# Antibody substitutions against a DUF551 protein from Cronobacter sakazakii

Let us start with a phenylalanine. It sits in a loop of our target, the DUF551 domain-containing protein of Cronobacter sakazakii, and both chains of an antibody Fv rest against it. Structures and outcomes here are all computed, so a prediction, not an assay, decides each comparison.

The target sequence: MEWIKCSERMPPDETPVLVNFNGEPRIGEIRWDHPTNEESYQSFRYWDCPYNDGQSWEVFDITHWMPLPAMPAE

The starting antibody: VH: QVQLKESGPGLVAPSQSLSITCTVSGFSLTDKAVHWVRQPPGKGLEWLGVIYINGDTDYNSALMSRLSINRDNSKSQVFLKLNSLQTDDTAIYYCARFSVTPRSFKAYWGQGTLVTVSA VL: DIQMTQSPASLSASVGETVTITCRASENIDGEVAWYQHKQGKSPQLLVYNANILAEGVPSRFSGSGSGTQFSLKINSLQPEDFGSYYCQHYNTIPLTFGGGTKLEIK

Backbone model:
Amino acid sequence: MEWIKCSERMPPDETPVLVNFNGEPRIGEIRWDHPTNEESYQSFRYWDCPYNDGQSWEVFDITHWMPLPAMPAE
Amino acid sequence: QVQLKESGPGLVAPSQSLSITCTVSGFSLTDKAVHWVRQPPGKGLEWLGVIYINGDTDYNSALMSRLSINRDNSKSQVFLKLNSLQTDDTAIYYCARFSVTPRSFKAYWGQGTLVTVSA
Amino acid sequence: DIQMTQSPASLSASVGETVTITCRASENIDGEVAWYQHKQGKSPQLLVYNANILAEGVPSRFSGSGSGTQFSLKINSLQPEDFGSYYCQHYNTIPLTFGGGTKLEIK
């Protein structure tokens, strides 16, 4: 398994992956924040933590990612 | 208040190295990345590189063999070093913060420092 | 790397005219484009971000549009203080490249 530089290739949208946040592994996924008012019609991209509500990061605060490992077989 | 301020040597001889210090305030270097941009006389803005919150860097591919960016988090300072200077490295050098926050984009620029490379 | 092709390189217009500056990205960048005004002796100033959102404090005569690969900055009713250079910048991926710039001269 190898860390992938975000500047070379981003993961697919809405796909949980392992990210390197300041040397700490976290789970994140790329999502788009859609405006709720009519003044903006463009969406904003960010990293979301699917298992920790309210936690997010700017796109460029995460430099590396890798696919999550498969769960162990029973 | 977010501020960035460049301090550079002014005049440097060819073949020597350029060192510029960006001093930031109003944020921590572990919270926001810092970018470097330059503008040669009569030319456009050229992105040079970035130091990320984790200390990793990326560089303009045309300059990466001569360019390095480092930081000292405790002093709130980012350092640009460009080796093997040529006269066409003459430019105004800026440090900047480009932050995408929810429903916003913020750009903070230093005032710029002119570096002239001349014999 | 994503290239931003900006046109025109220079433009002359009279006070009160409307002008449009364009940028084309070499690949899809969704709406991740900023526009700057850069006057000699000053740092660049953000005008528009996310393609069409006016930055705080920027006069409403400025507007941005576009998505995907084609983007425009429009300046209605030009004022004398609008002369200077204008740049697009994408922030889709590193490097955050700029367009070649447009020098706007007021007749």

That phenylalanine is the target's Phe60, with acidic Glu58 and Asp61 nearby. The light chain also meets the target's Trp32 and the stretch from Tyr41 to Arg45. Numbering is sequential along each chain, not by an antibody scheme. Antibody residues are labelled heavy-chain or light-chain, and all others are the target's. Each variant is built on the best design so far, which we call the reference.

1. We change heavy-chain valine 100 to leucine in CDR-H3, where the valine's backbone hydrogen-bonds to the target's Glu58. The prediction places this variant level with the reference, which stays. Leucine keeps the bond and reaches Phe44. A backbone bond needs no particular side chain, and the added contact apparently counts for little.

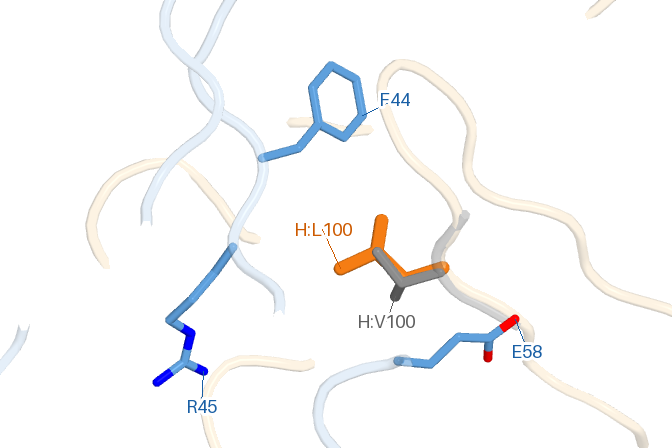
Heavy-chain valine 100 to leucine near Phe44, Arg45 and Glu58, with the old side chain gray, the new one orange and target residues blue. These views use one predicted model apiece and draw its polar contacts as dashes; some don't hold up in repeat predictions, and the text doesn't count them.

2. Next come heavy-chain arginine 103 to leucine, heavy-chain serine 104 to leucine and light-chain asparagine 52 to leucine. The arginine forms a salt bridge with Asp33 and lies against Pro35 and Phe44, the serine grazes Phe44, and the asparagine hydrogen-bonds to Tyr41. This variant is predicted to be a worse binder than the reference. The heavy-chain leucines only skim the target, while the light-chain one rests on Tyr41 and Gln42. Losing both polar interactions may outweigh new contacts elsewhere with Lys5 and Tyr46, but we cannot separate the substitutions.

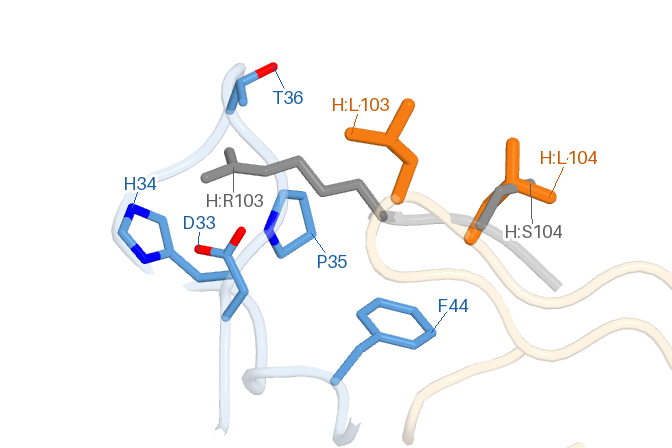
Heavy-chain arginine 103 to leucine and serine 104 to leucine, with the target's Asp33, Pro35 and Phe44.

3. We change heavy-chain threonine 57 to arginine, light-chain asparagine 52 to threonine and light-chain isoleucine 94 to valine. The original residues respectively brush Lys5, hydrogen-bond to Tyr41 and pack against Phe60. Evaluated together, the substitutions hurt predicted binding. Arginine gains nothing at Lys5, and valine still meets Phe60. The new threonine loses Tyr41, a plausible cost, though not one tested alone.

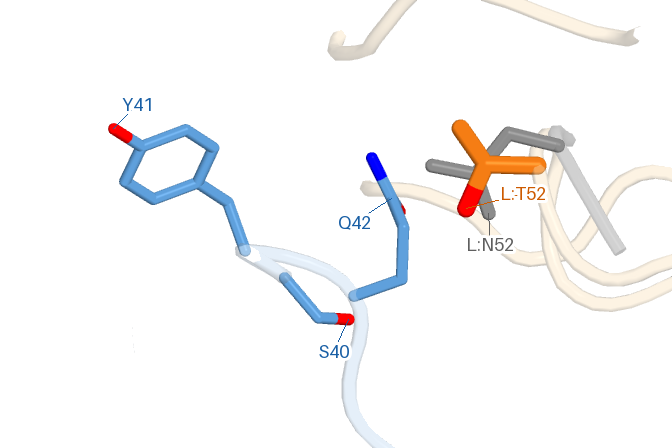
Light-chain asparagine 52 to threonine beside the target's Ser40, Tyr41 and Gln42.

4. Back at the backbone bond to Glu58, we try heavy-chain valine 100 to isoleucine. The variant is expected to roughly equal the reference, so we keep valine. The bond survives, isoleucine touches Phe60, and the backbone of heavy-chain Thr57 bonds to Lys5. Position 100 seems to accept these three aliphatic residues about equally.

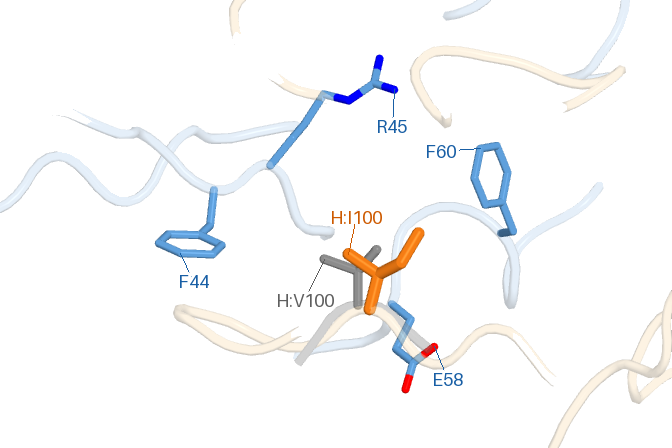
Heavy-chain valine 100 to isoleucine among the target's Phe44, Arg45, Glu58 and Phe60.

5. Now take heavy-chain asparagine 54 to histidine, in CDR-H2, where the asparagine hydrogen-bonds to Thr63. Upon this substitution, the complex is predicted to form far less readily. No reliable binding arrangement emerges, so we have no new contacts to read. Perhaps a rigid ring cannot make the bond in the space the small amide occupies.

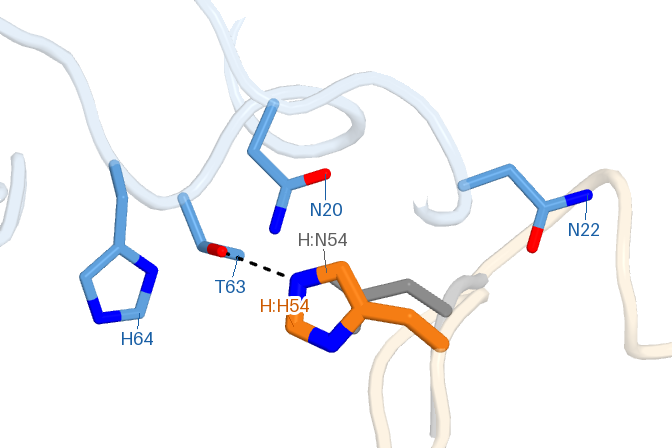
Heavy-chain asparagine 54 to histidine near the target's Asn22, Thr63 and His64.

6. This variant combines heavy-chain isoleucine 53 to leucine, heavy-chain serine 104 to valine and light-chain aspartate 30 to tyrosine. The isoleucine nestles against Phe21, Asn22 and Asp61, the serine grazes Phe44, and the aspartate lies on Trp32. As a result of the three, predicted affinity is lost. Tyrosine stays on Trp32 and valine still only grazes Phe44, but leucine loses Phe21. That may be the cost, despite gains elsewhere such as a salt bridge from heavy-chain Lys32 to Asp61.

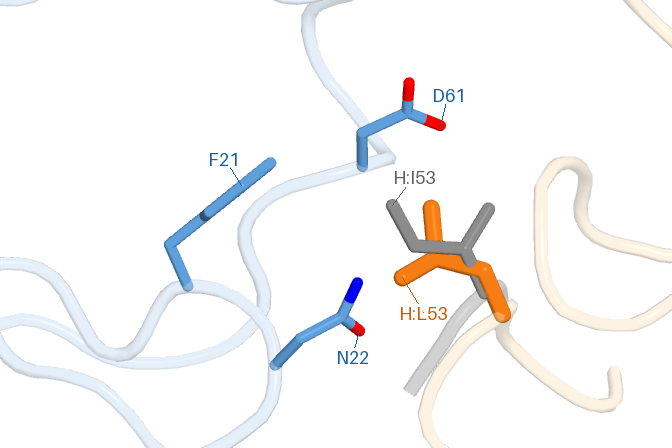
Heavy-chain isoleucine 53 to leucine against the target's Phe21, Asn22 and Asp61.

7. In CDR-H3 we change heavy-chain valine 100 to tyrosine and heavy-chain threonine 101 to histidine. The valine supplies the backbone bond to Glu58, and the threonine lightly touches Phe44 and Glu58. The computation puts the pair far below the reference. The antibody finds no dependable placement. Two adjacent rings may overcrowd the loop, though either could be responsible.

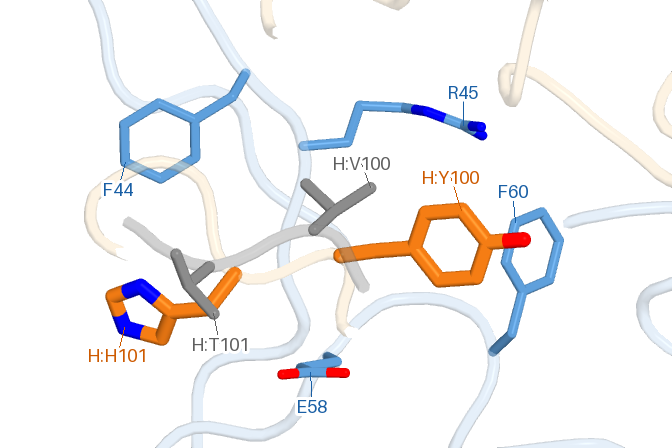
Heavy-chain valine 100 to tyrosine and threonine 101 to histidine, with the target's Phe44, Arg45, Glu58 and Phe60.

8. Here heavy-chain isoleucine 53 to valine stands alone, trimming one carbon from the residue that meets Phe21, Asn22 and Asp61. The modelled variant is a worse binder than the reference. Valine misses Phe21 and hardly reaches the other two. Since leucine also loses Phe21, we can infer that isoleucine's length and branching both suit this spot.

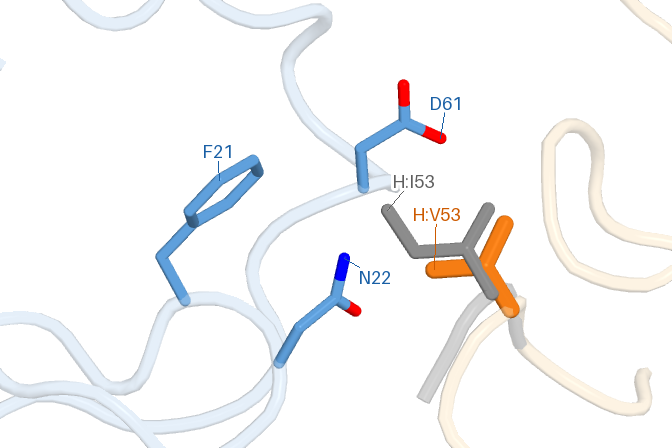
Heavy-chain isoleucine 53 to valine beside the target's Phe21, Asn22 and Asp61.

9. We pair heavy-chain alanine 33 to leucine, in CDR-H1, with light-chain threonine 93 to leucine, in CDR-L3. The alanine has no stable contact, and the threonine just brushes Cys6, Ser7 and Phe60. Together they help predicted binding, and this variant becomes the reference. The heavy-chain leucine packs against Phe60, which heavy-chain Tyr52 gives up, and the light-chain leucine reaches Met10. Covering these nonpolar side chains probably helps, but neither substitution can claim the credit alone.

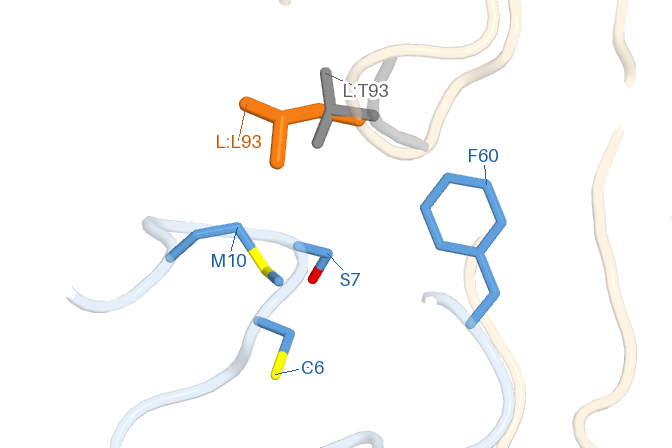
Light-chain threonine 93 to leucine near the target's Cys6, Ser7, Met10 and Phe60.

10. Next is heavy-chain serine 104 to tyrosine, at a position that grazes Phe44. Given this substitution, the variant is expected to fall short of the reference. You might picture two rings stacking, but tyrosine makes only the same glancing contact. The contacts do not explain the decline.

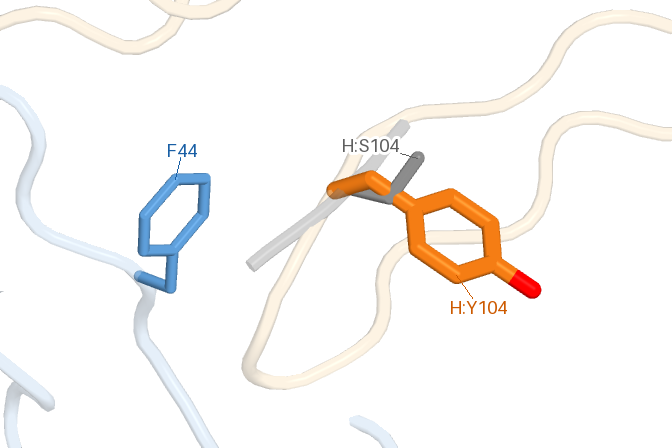
Heavy-chain serine 104 to tyrosine near the target's Phe44.

11. We change heavy-chain serine 104 to arginine and light-chain isoleucine 94 to alanine. The serine is at the fringe of Phe44, while the isoleucine presses on Phe60. The predicted complex forms far less readily, with no trustworthy structure. Alanine is probably too short to cover Phe60, although the bulky, charged arginine could also be to blame.

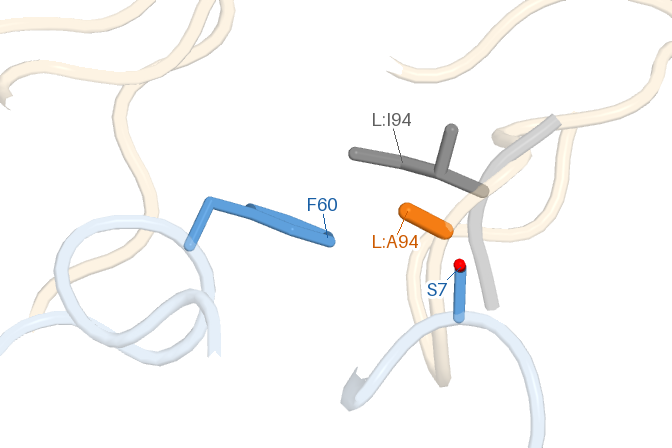
Light-chain isoleucine 94 to alanine with the target's Ser7 and Phe60.

12. Now we combine heavy-chain asparagine 54 to histidine, heavy-chain serine 99 to tyrosine and light-chain tyrosine 49 to tryptophan. The original residues respectively bond to Thr63, brush Glu58 and lie against Phe44. Affinity is predicted to fall as a result. The antibody docks differently: histidine meets the target's Tyr51, the new tyrosine hydrogen-bonds to Asp33 and Tyr46, and tryptophan finds no lasting partner. These contacts belong to another arrangement and apparently do not repay those lost.

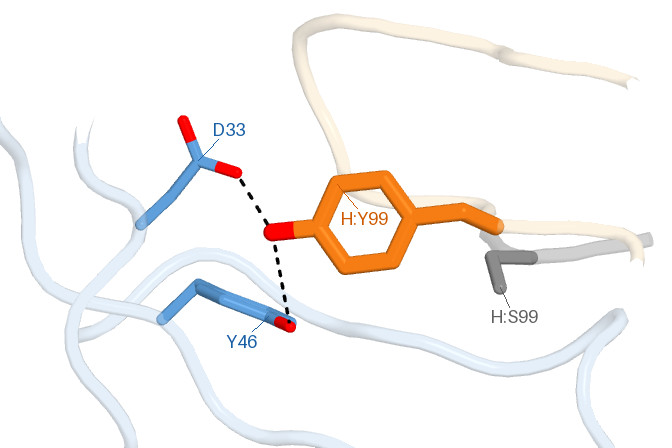
Heavy-chain serine 99 to tyrosine with the target's Asp33 and Tyr46, the old binder laid onto the new pose.

13. Consider heavy-chain isoleucine 53 to arginine, light-chain glutamate 32 to isoleucine and light-chain isoleucine 94 to glutamine. In the reference, the isoleucines rest on Asp61 and Phe60 respectively, and the glutamate lies on Trp32 and pairs with Arg45. The prediction ranks this variant far below the reference. The antibody shifts, with arginine forming salt bridges to Glu29, Asp48 and Asp53, close to the like charge of Arg31. The new isoleucine meets Gln55, and glutamine makes only faint contact. Changing the chemistry of three contacts at once probably undoes the original fit.

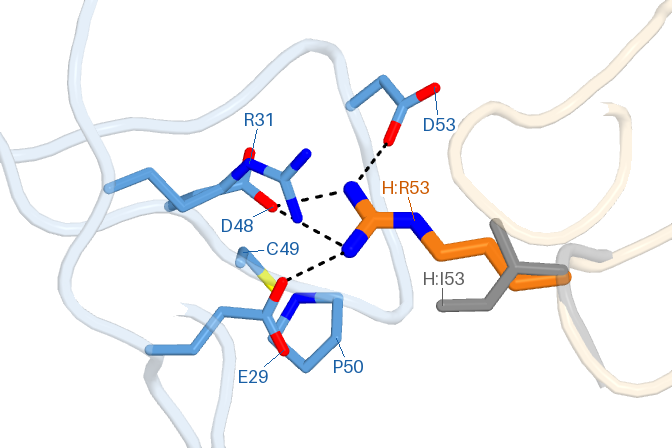
Heavy-chain isoleucine 53 to arginine among the target's Glu29, Arg31, Asp48, Pro50 and Asp53, the old binder laid onto the new pose.

14. We make three heavy-chain substitutions: aspartate 56 to serine, serine 99 to tyrosine and serine 104 to threonine. The old residues touch lightly, the first at Thr63 and His64, the second at Glu58 and the third at Phe44. This variant is predicted to bind worse than the reference. The docking changes again, with tyrosine bonding to Asp33 and lying on Tyr46, while the other two contribute little contact. Both variants with heavy-chain Tyr99 move, which hints that its ring does not fit beside Glu58.

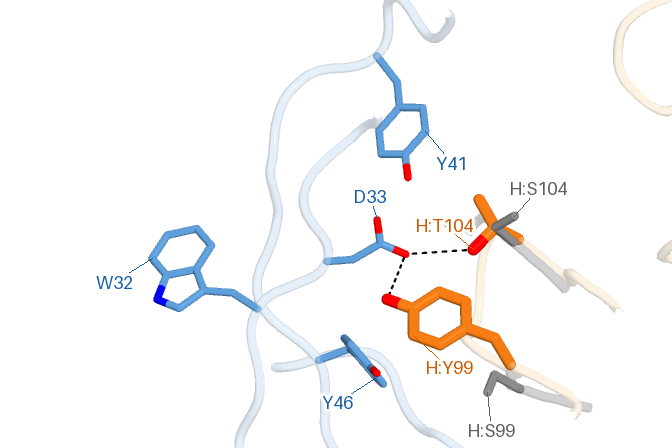
Heavy-chain serine 99 to tyrosine and serine 104 to threonine, with the target's Trp32, Asp33, Tyr41 and Tyr46, the old binder laid onto the new pose.

15. In CDR-L1 we try light-chain glycine 31 to histidine, where glycine holds no steady contact. This substitution helps computed binding, and we carry it forward. Histidine packs against Trp32 and Gln42, and hydrogen-bonds to Gln42 and the backbone of Ser43. A flat, polar ring seems well suited to this mixed surface, even though heavy-chain Val100 loses its bond to Glu58 and light-chain Ile53 leaves Gln42.

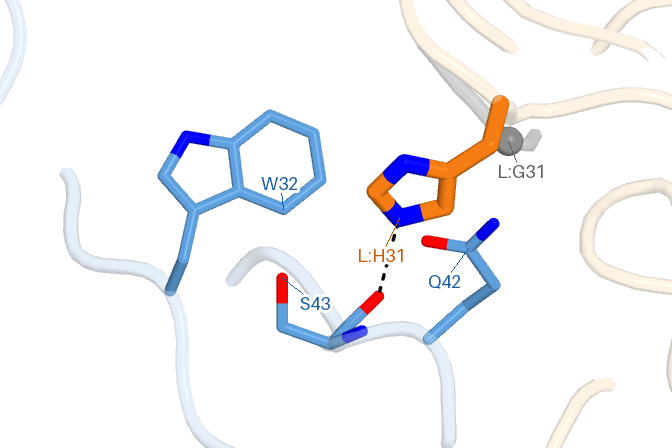
Light-chain glycine 31 to histidine beside the target's Trp32, Gln42 and Ser43.

16. On the heavy chain we change leucine 33 to histidine, aspartate 56 to serine and aspartate 58 to tryptophan. The leucine covers Phe60, the first aspartate brushes Thr63 and His64, and the second pairs with Lys5 and bonds to Ser7. The variant is expected to fall far short of the reference. No convincing complex appears. A more polar neighbour for Phe60 and the loss of Lys5's charge partner are both plausible causes.

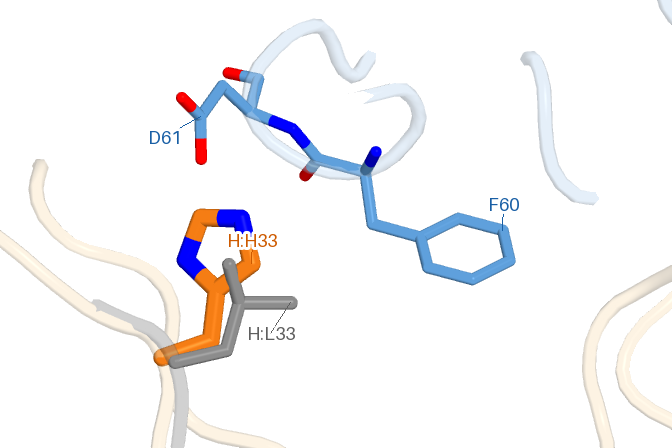
Heavy-chain leucine 33 to histidine near the target's Phe60 and Asp61, the variant laid onto the earlier design's pose.

17. We combine heavy-chain threonine 101 to glycine, heavy-chain arginine 103 to threonine and light-chain aspartate 30 to tyrosine. The threonine skims Phe44 and Glu58. The arginine, no longer paired with Asp33, skims His34 to Thr36 and Phe44, and the aspartate lies on Trp32. The complex is predicted to form more readily, making this the reference. Tyrosine packs on Trp32, while the two smaller residues scarcely touch the target. Elsewhere, heavy-chain Ser99 bonds to Glu58, heavy-chain Val100 pairs backbones with Val59, and heavy-chain Ile53 regains Phe21, though light-chain His31 stops packing on Gln42. A slimmer CDR-H3 may settle better. Because the tyrosine also appears in the weaker variant 6, its own contribution is uncertain.

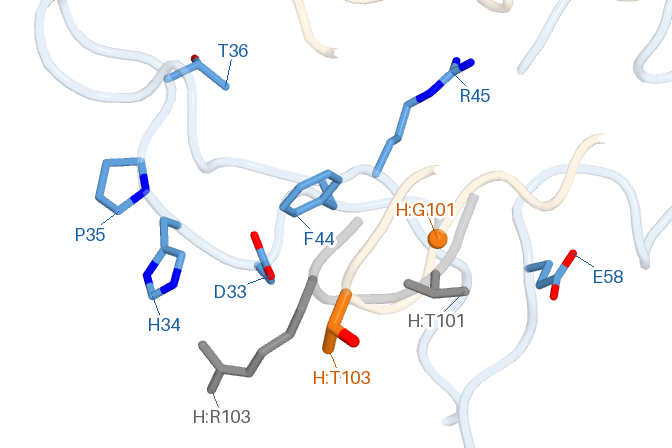
Heavy-chain arginine 103 to threonine and threonine 101 to glycine, with the target's Asp33 to Thr36, Phe44, Arg45 and Glu58.

18. We change heavy-chain lysine 32 to arginine, light-chain alanine 51 to leucine and light-chain leucine 96 to tryptophan. The lysine pairs with Glu58, the alanine sits against Tyr41, and the leucine against Phe60. As a result, much predicted affinity is lost, and the reference stands. The antibody's position becomes uncertain. Each substitution enlarges a residue already in contact, so crowding is a reasonable guess.

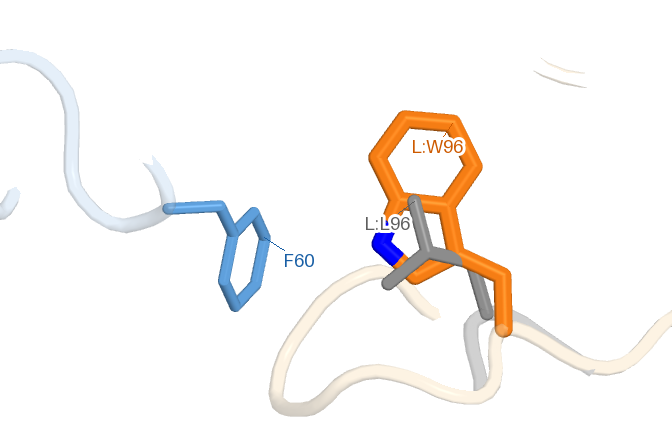
Light-chain leucine 96 to tryptophan near the target's Phe60, the variant laid onto the earlier design's pose.

The best design is therefore variant 17, predicted to bind far better than the start and with a confidently modelled interface. It carries heavy-chain Leu33, Gly101 and Thr103, and light-chain Tyr30, His31 and Leu93.

Its sequence: VH: QVQLKESGPGLVAPSQSLSITCTVSGFSLTDKLVHWVRQPPGKGLEWLGVIYINGDTDYNSALMSRLSINRDNSKSQVFLKLNSLQTDDTAIYYCARFSVGPTSFKAYWGQGTLVTVSA VL: DIQMTQSPASLSASVGETVTITCRASENIYHEVAWYQHKQGKSPQLLVYNANILAEGVPSRFSGSGSGTQFSLKINSLQPEDFGSYYCQHYNLIPLTFGGGTKLEIK

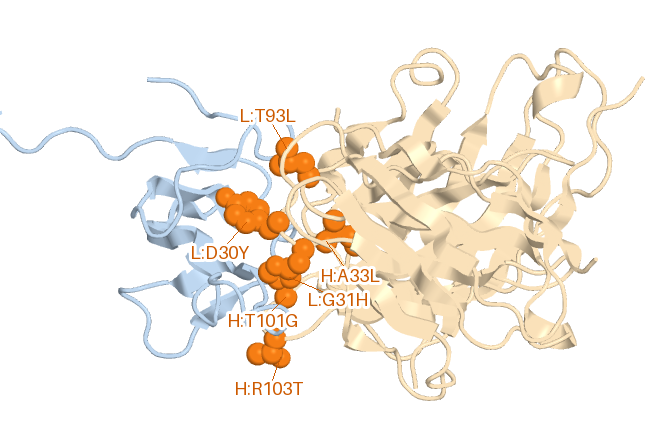
The whole final complex, with the target pale blue, the antibody pale orange and side chains that differ from the start as orange spheres.

So what does this target want? The predictions favor aliphatic side chains around its Phe60, supplied by heavy-chain Leu33 and Val100 and light-chain Ile94 and Leu96. Heavy-chain Ile53 covers Phe21, and light-chain Leu93 covers Met10. They favor rings toward Trp32, most clearly light-chain His31, whose benefit is seen in isolation. Light-chain Tyr49 lies on Phe44. The best design also keeps three charge pairs: heavy-chain Lys32 with Glu58, heavy-chain Asp58 with Lys5, and light-chain Glu32 with Arg45. Heavy-chain Asn54 provides a small polar partner for Thr63.

Single substitutions argue against histidine at heavy-chain 54, valine at heavy-chain 53 and tyrosine at heavy-chain 104. Combined variants warn, less directly, against rings at heavy-chain 99 to 101 and against bulky, polar or very short replacements around Phe60. Overall, the predictions favor keeping those contacts and CDR-H3 compact, and growing side chains where a small residue can reach unused target surface.